Client: The target is a sigma factor-like helix-turn-helix DNA-binding protein from Nostocaceae.

Target sequence: MDICTSGVEAINLKEIVIALNDLLTAIYGIETRLSNLLIDIGFDKTQVECLPKHHLQQVVLGFLENLKQKLITFHDGERAYKIISRYYGLDGKPRATLQSLGEQLTISRERVRQLKEKTLKKCRNKSSRQFFETELQQEAAQLLSTLS

Starting minibinder: LKKLNKKEQIELDAFNFVLLLYLEQLHENGGVPTEEAWKKIQAKINKVPDPEGLKQAKRFEKLMRAQHEEYVAELRKAAGQ

Folding the sequences together gives this model.
């Protein structure tokens, strides 16, 4: 029997987790992994450790979707999201350079860098971080409540 | 972010280390790690020099393997009708 994990594509979840951890570190200003954030928002180590790994993809992809929804509300949010997601490799594919993004978006490398830094600055504000943390807490808590 | 004591940090580092090893093998093996994949994970864990880190990494490998086997069993049950 060929058991394809339901809802799991041939995505590189390892690379997505690495990318997400790098983005969190950029937002929080110190080395920050998803596991650190889960603990900070109220889950104990046992809850984090016991989260089944096939459910981890759901948590990670849900967080990335919430990130996208927040970023597209920013001024020029579609380009901001494109730049952030490709620069960090949030889709699990090789990271884009500032130069290559400039070519894709028909803007200068420096303009891409400025937009990236502006977007990260907005992500660092208290309102944005509270949104990310609240959405993550709700999603992880819901998932943990359905486990038997 | 909450400050972790040394033992808690070693535990979390071990968790994240083993998680990435597992996800790597999951990706390389199309979602179903082989016995050889688990042996690769175990070999990398056995290189951990810190005794507490080694202990925690072994614990997480066992946990993740058990969760994976349970998940595969549930998928087979659902597919077998």
């Amino acid at each position: 029997m060929d058991i394809c994990t339901s809802g799991v594509e041939a995505i590189n979840l390892k690379e997505i987790v690495i990318a997400l951890n790098d983005l969190l570190t950029a937002i929080y200003g110190i080395e920050t992994r998803l596991s650190n954030l889960l603990i900070d928002i109220g889950f104990d180590k046992t809850q984090v450790e016991c989260l089944p790994k096939h459910h981890l993809q759901q948590v990670v992809l849900g967080f990335l979707e919430n990130l996208k929804q927040k970023l597209i509300t920013f001024h020029d949010g579609e380009r901001a999201y494109k730049i952030i997601s490709r620069y960090y490799g949030l889709d699990g594919k090789p990271r884009a350079t500032l130069q290559s993004l400039g070519e894709q978006l028909t803007i200068s490398r420096e303009r891409v860098r400025q937009l990236k830094e502006k977007t990260l600055k907005k992500c660092r504000n208290k309102s944005s971080r509270q949104f990310f943390e609240t959405e993550l807490q709700q999603e992880a808590a819901q998932l943990l409540s359905t486990l038997s | 972010l909450k400050k972790l004591n040394k033992k808690e940090q070693i535990e979390l580092d071990a968790f994240n280390f083993v998680l990435l090893l597992y996800l790597e093998q999951l990706h390389e093996n199309g979602g179903v790690p082989t016995e050889e994949a688990w042996k690769k994970i175990q070999a990398k864990i056995n290189k951990v020099p810190d005794p507490e880190g080694l202990k925690q990494a072994k614990r997480f490998e066992k946990l993740m393997r058990a969760q994976h086997e349970e998940y595969v069993a549930e998928l087979r049950k659902a597919a077998g009708q």

Consultant: Every structure and binding outcome here is inferred by computation, not observed in an experiment.

Client: The first step changes the binder by L23→M + L63→K + V72→E. How does it fare?

Consultant: It ranks far worse, with no reliable pose. L23, in helix 1, originally packs against the target's L13 and K14. In helix 3, L63 only grazes the target's E49 and V72 has no steady contact. A disturbed fit at 23 is plausible, but the three changes cannot be separated. The starting design remains the parent sequence, the best so far and the basis for new changes.

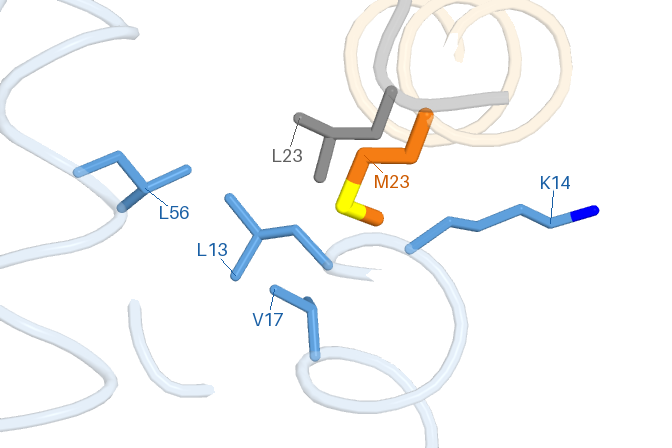
L23→M overlaid on the parent pose near target L13, K14, V17 and L56, with the old side chain gray, the new one orange and target residues blue. Only one of the repeated predictions is pictured each time, with dashes for its possible hydrogen bonds; the text goes by what most predictions agree on, which may be fewer bonds.

Client: What about H27→F?

Consultant: This ranks far worse too, and the binder cannot be placed with confidence. H27, late in helix 1, rests against N12 in a target loop. Phenylalanine is larger and lacks histidine's polar nitrogens, though that one contact hardly explains so large a drop.

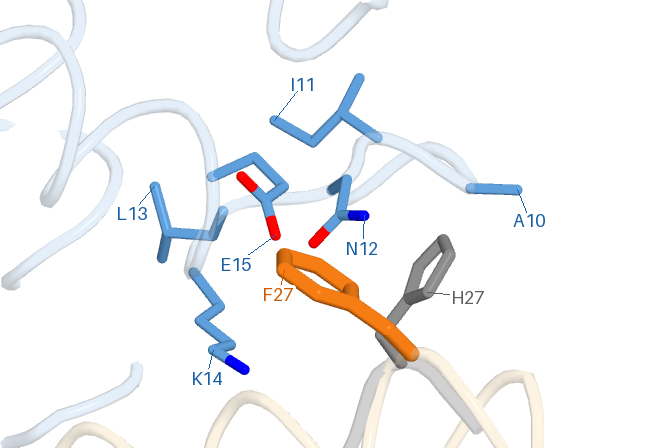
H27→F overlaid on the parent pose beside target residues A10 to E15.

Client: And N16→E + H27→A + Y71→L?

Consultant: The ranking stays about level, so the parent sequence is kept. In helix 1, E16 still lies against the target's R33 but hydrogen-bonds to N21 instead of S35. A27 loses the contact with target N12, while L71 in helix 3 meets target H54 as the tyrosine does. Binder E8 and L12 also lose their packing on target K45 and S35, respectively. Gains and losses may be cancelling.

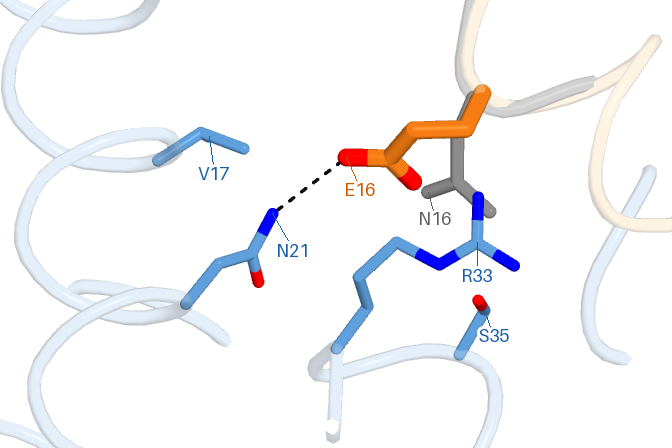
N16→E with target V17, N21, R33 and S35.

Client: What does Q67→E do?

Consultant: It ranks better and becomes the parent sequence. Q67, in helix 3, hydrogen-bonds to the backbone of target C50. The glutamate instead packs against P52 and K53, hydrogen-bonds to the K53 backbone and forms a salt bridge with that lysine. The new charge pairing probably helps outweigh two losses: binder L1 leaves target I30, and binder R59 gives up its salt bridge to target E49.

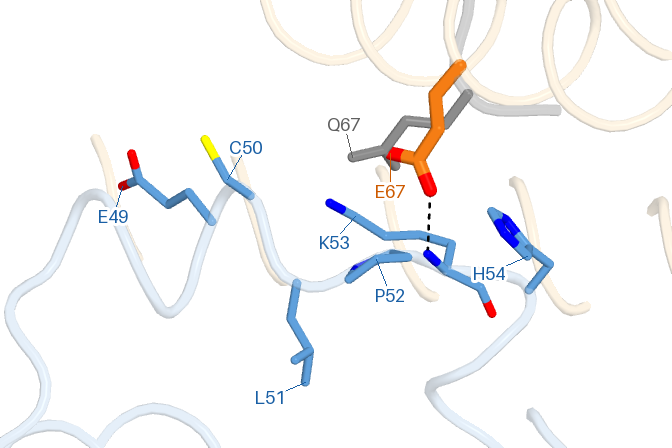
Q67→E with target residues E49 to H54, including K53.

Client: How does L1→K compare?

Consultant: It ranks far worse, without a dependable pose. L1, in the binder's opening loop, packs against the target's T32 and D40. Lysine might seem a natural partner for that aspartate, but the result suggests that leucine's nonpolar packing matters more there than a possible charge pair.

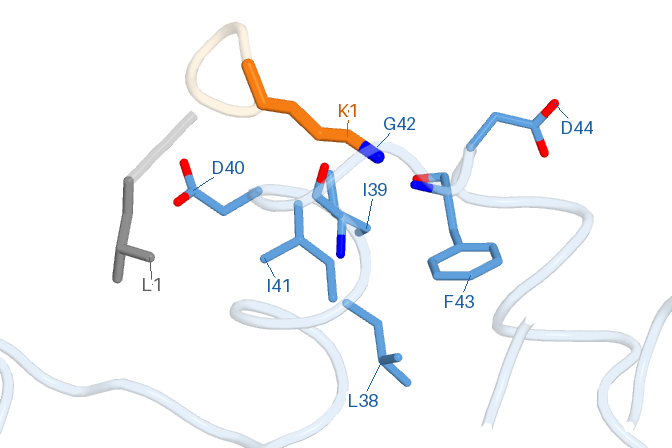
L1→K overlaid on the parent pose near target residues L38 to D44.

Client: What comes of E8→Q + L26→I + G30→T?

Consultant: A far worse ranking, and no trustworthy placement. In helix 1, E8 only brushes the target's K45. Neither L26 nor G30, in the following loop, touches the target steadily, so contacts explain little. Branched threonine may strain a turn that suits glycine, but that is conjecture.

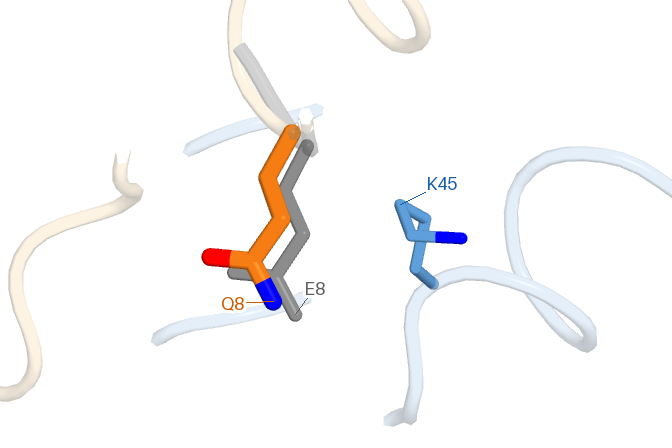
E8→Q overlaid on the parent pose beside target K45.

Client: Suppose we take E8→Q + L12→E + Y71→Q.

Consultant: That ranks far worse, leaving the pose uncertain. Binder L12, in helix 1, lies against target S35 and I39, and Y71 against target H54, while E8 has only its faint contact with K45. Putting a charge against nonpolar I39 could be costly, though the other changes may share the blame.

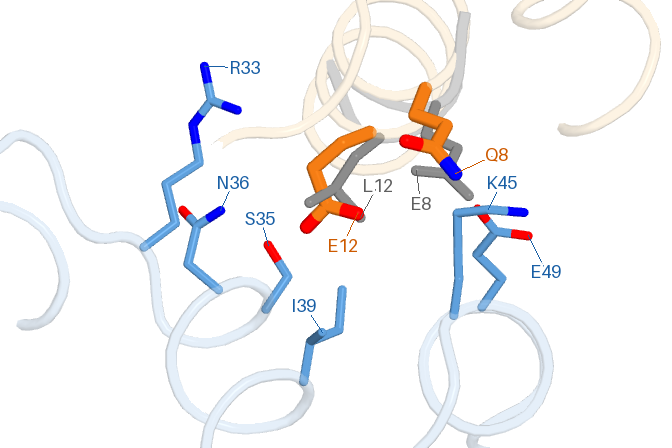
L12→E and E8→Q overlaid on the parent pose near target R33, S35, N36, I39, K45 and E49.

Client: What about L1→M + D13→A + F60→S?

Consultant: The design ranks far worse, and no convincing complex emerges. Alanine cannot keep the salt bridge from D13, in helix 1, to target R33. Serine offers much less surface than F60, in helix 3, presents to target E49. Methionine also reshapes the side chain lying on target T32 and D40. Any of these could be responsible.

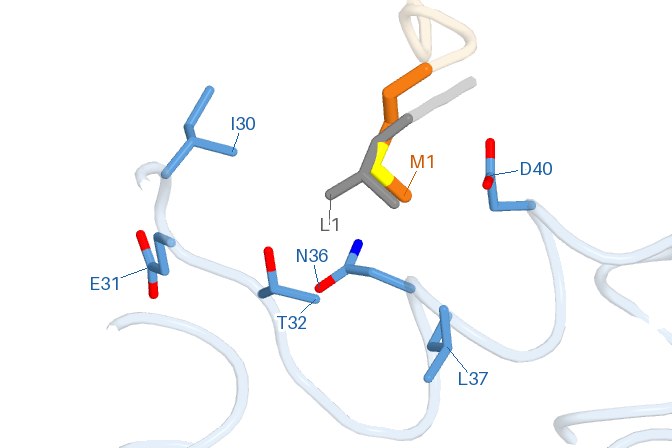
L1→M overlaid on the parent pose near target I30, T32, N36 and D40.

Client: And L23→V + M64→R + L75→F?

Consultant: Again far worse, with the binder's position unresolved. Valine shortens the side chain that reaches target L13 and K14. In helix 3, M64 packs against target K53, so arginine could bring like charges together. L75 has no steady target contact. The first two changes are plausible causes, but neither is isolated.

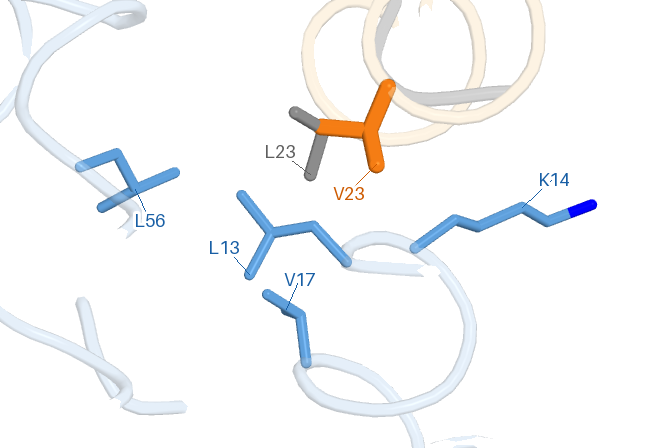
L23→V overlaid on the parent pose near target L13, K14, V17 and L56.

Client: How does K2→I do?

Consultant: It ranks about the same and is not carried forward. K2, in the opening loop, packs on target I39 and makes a backbone hydrogen bond to D40. Isoleucine preserves both and also packs on D40. A backbone bond needs no particular side chain, which may explain why the charge is dispensable.

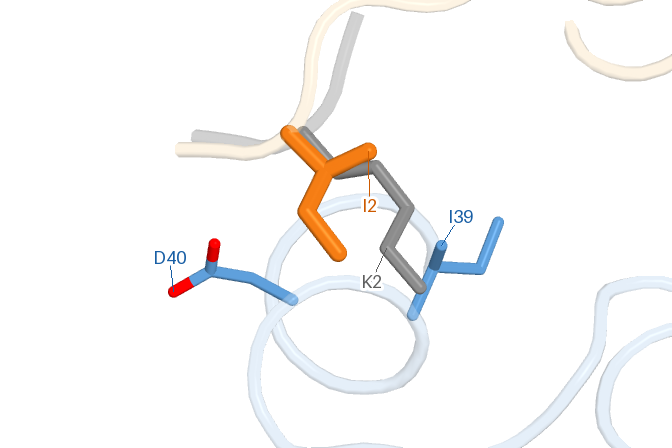
K2→I with target I39 and D40.

Client: What happens with H27→Y?

Consultant: It ranks worse than the parent sequence. Histidine touches only the target's N12, whereas tyrosine spreads across A10, I11 and N12. The contacts do not account for the decline, but they show that touching more of this loop need not improve predicted binding.

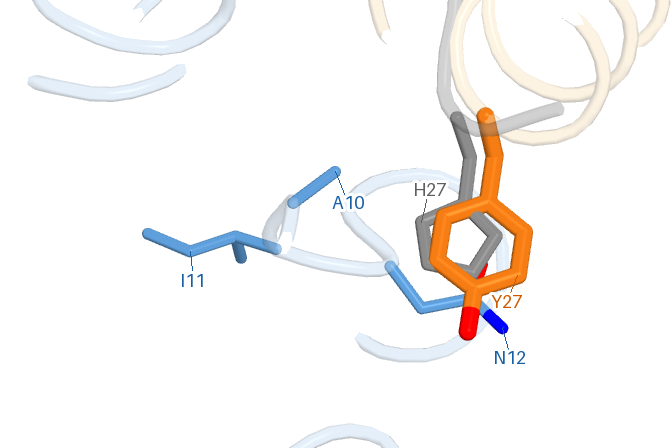
H27→Y with target A10, I11 and N12.

Client: Consider L1→I + E11→M + L20→F.

Consultant: Together they rank far worse and yield no credible pose. In helix 1, E11 forms a salt bridge with target K45 while sitting near the like-charged E49, so methionine removes both attraction and possible repulsion. L20 fits against target K14, V17 and I18, where phenylalanine may be too bulky. Isoleucine alters the shape resting on target T32 and D40. Their separate effects are unknown.

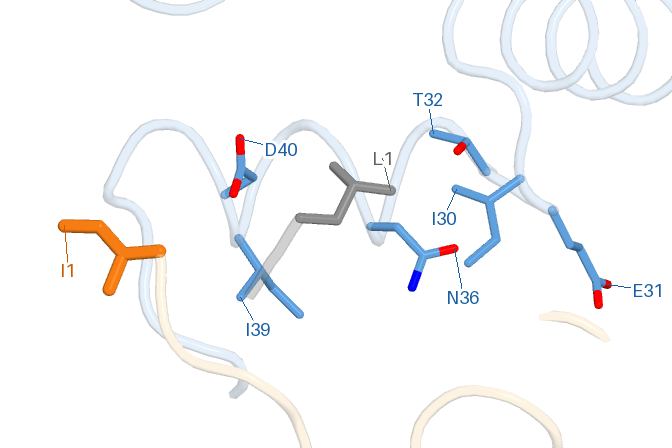
L1→I overlaid on the parent pose near target I30, T32, N36, I39 and D40.

Client: What about F15→Y + H27→Q + E67→Q?

Consultant: There is little difference in rank, and the parent sequence stays. In helix 1, F15 contacts target E49 and K53, while Y15 contacts S35 and E49. Q27 keeps the contact with target N12. Q67 gives up the salt bridge to target K53 and returns to the C50 backbone. Binder L23 and L26 now reach K53 as M64 leaves it, and L63 meets C50. This repacking may offset the lost charge pair.

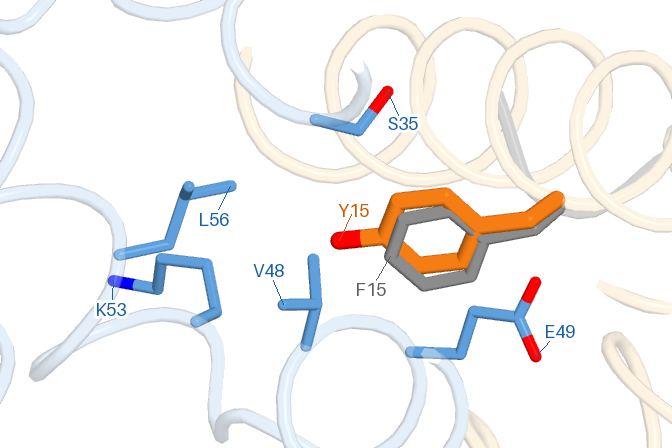
F15→Y with target S35, V48, E49, K53 and L56.

Client: And L1→K + Y22→Q + L23→Y?

Consultant: The combination ranks far worse, with no firm pose. Glutamine removes the helix 1 ring lying against target K53, and Y23 puts a larger group where leucine meets target L13 and K14. Since L1→K alone already ranks far worse, this says little about the other two.

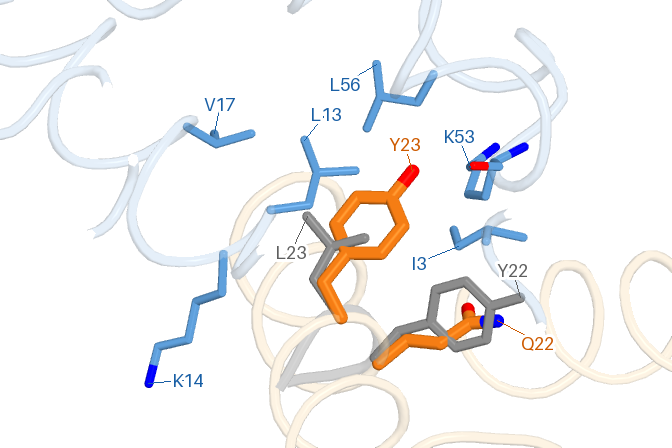
L23→Y and Y22→Q overlaid on the parent pose near target L13, K14, V17, K53 and L56.

Client: How about N16→D + Q56→E + F60→L?

Consultant: This ranks better, and all three changes enter the parent sequence. D16 keeps asparagine's packing on target R33 and hydrogen bond to S35, and adds a salt bridge to R33. In helix 3, Q56 has no steady contact, but E56 pairs with target K45, despite the nearby negative E49. L60 packs on E49 as phenylalanine does.

Binder F15 also trades target K53 for S35, V48 and P52, K2 leaves target I39, and E11 is no longer close to target E49. The new salt bridges are a likely reason for the gain, but no change earns the credit alone.

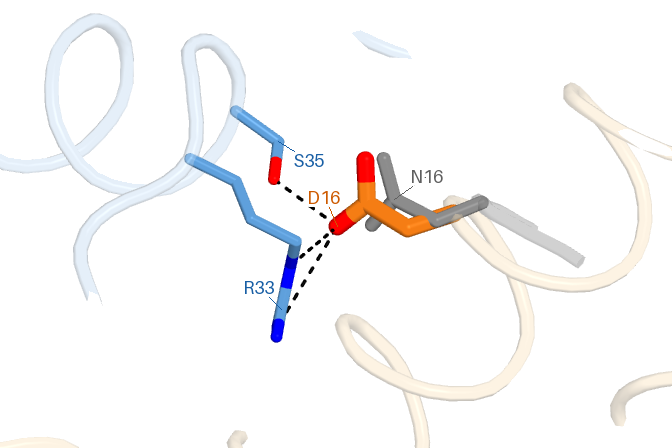
N16→D with target R33 and S35.

Client: What does H27→F + Q42→E + A78→E give?

Consultant: Much the same ranking, so these changes are not kept. F27 adds target I11 to the contact with N12. Positions 42, in helix 2, and 78, in helix 3, have no steady target contact before or after. Binder F15 and L19 shift from target P52 to K53, which Y22 also meets. H27→F alone ranks far worse in the starting design, so its effect appears to depend on the surrounding sequence.

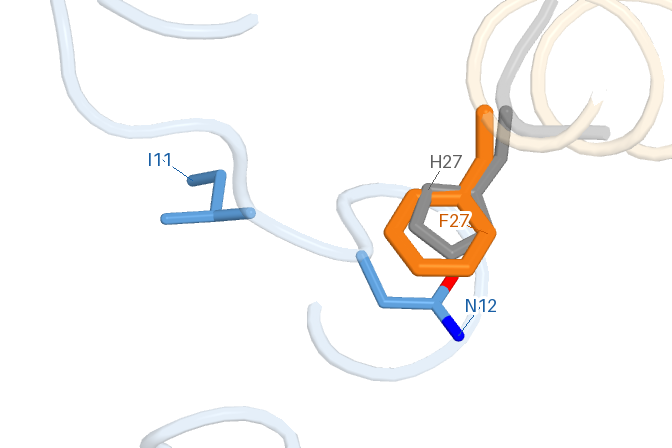
H27→F with target I11 and N12.

Client: And K44→E?

Consultant: The rank is essentially unchanged, and the parent sequence stands. Neither residue at this helix 2 position touches the target steadily, which probably explains why reversing the charge matters so little. Binder F15 and L19 again move from target P52 to K53, joined by Y22.

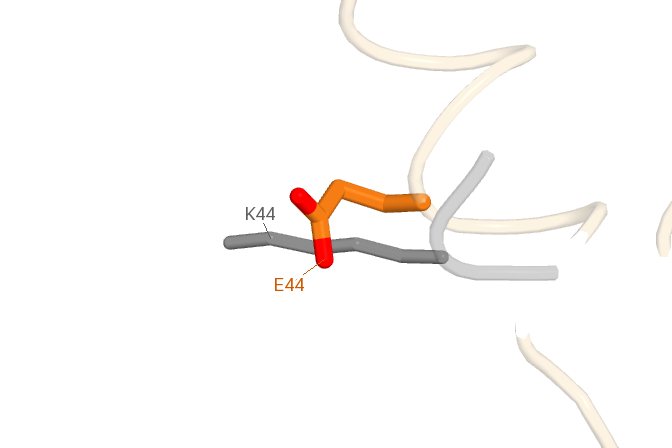
K44→E, with no target residue close enough to be drawn.

Client: Which design is best overall?

Consultant: The one carrying N16→D + Q56→E + F60→L + Q67→E. It ranks far better than the start, and its interface is predicted with confidence.

Its sequence: LKKLNKKEQIELDAFDFVLLLYLEQLHENGGVPTEEAWKKIQAKINKVPDPEGLKEAKRLEKLMRAEHEEYVAELRKAAGQ

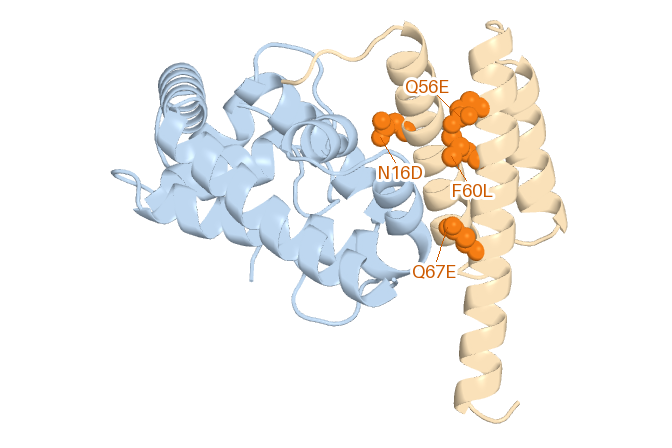
The final complex, with the target pale blue, the binder pale orange and side chains that differ from the start as orange spheres.

Client: What does this target want from a binder?

Consultant: The predictions favor a nonpolar face on helix 1, supported by well-placed acids. Binder L12 covers target I39, F15 meets V48 and P52, L19 meets P52 and L56, and L20 and L23 cover the patch around L13, V17 and I18. In the opening loop, leucine suits position 1, against target Y28, T32 and D40, while position 2 bonds to D40 through its backbone and also accepts isoleucine.

The acids face the target's positive residues: binder D13 and D16 pair with R33, E11 and E56 with K45, and E24 with K14. E67 is the only change that improves the rank by itself. In the final model it packs against target K53, while binder E70 supplies the salt bridge. Nearby, binder L60, L63 and R59 engage target E49, and Y71 rests on H54.

The predictions argue against lysine at position 1 and tyrosine at 27, where phenylalanine is also risky. Every design that replaces L12, L20 or L23 ranks far worse, so those leucines are best kept, although each is only ever changed alongside other residues.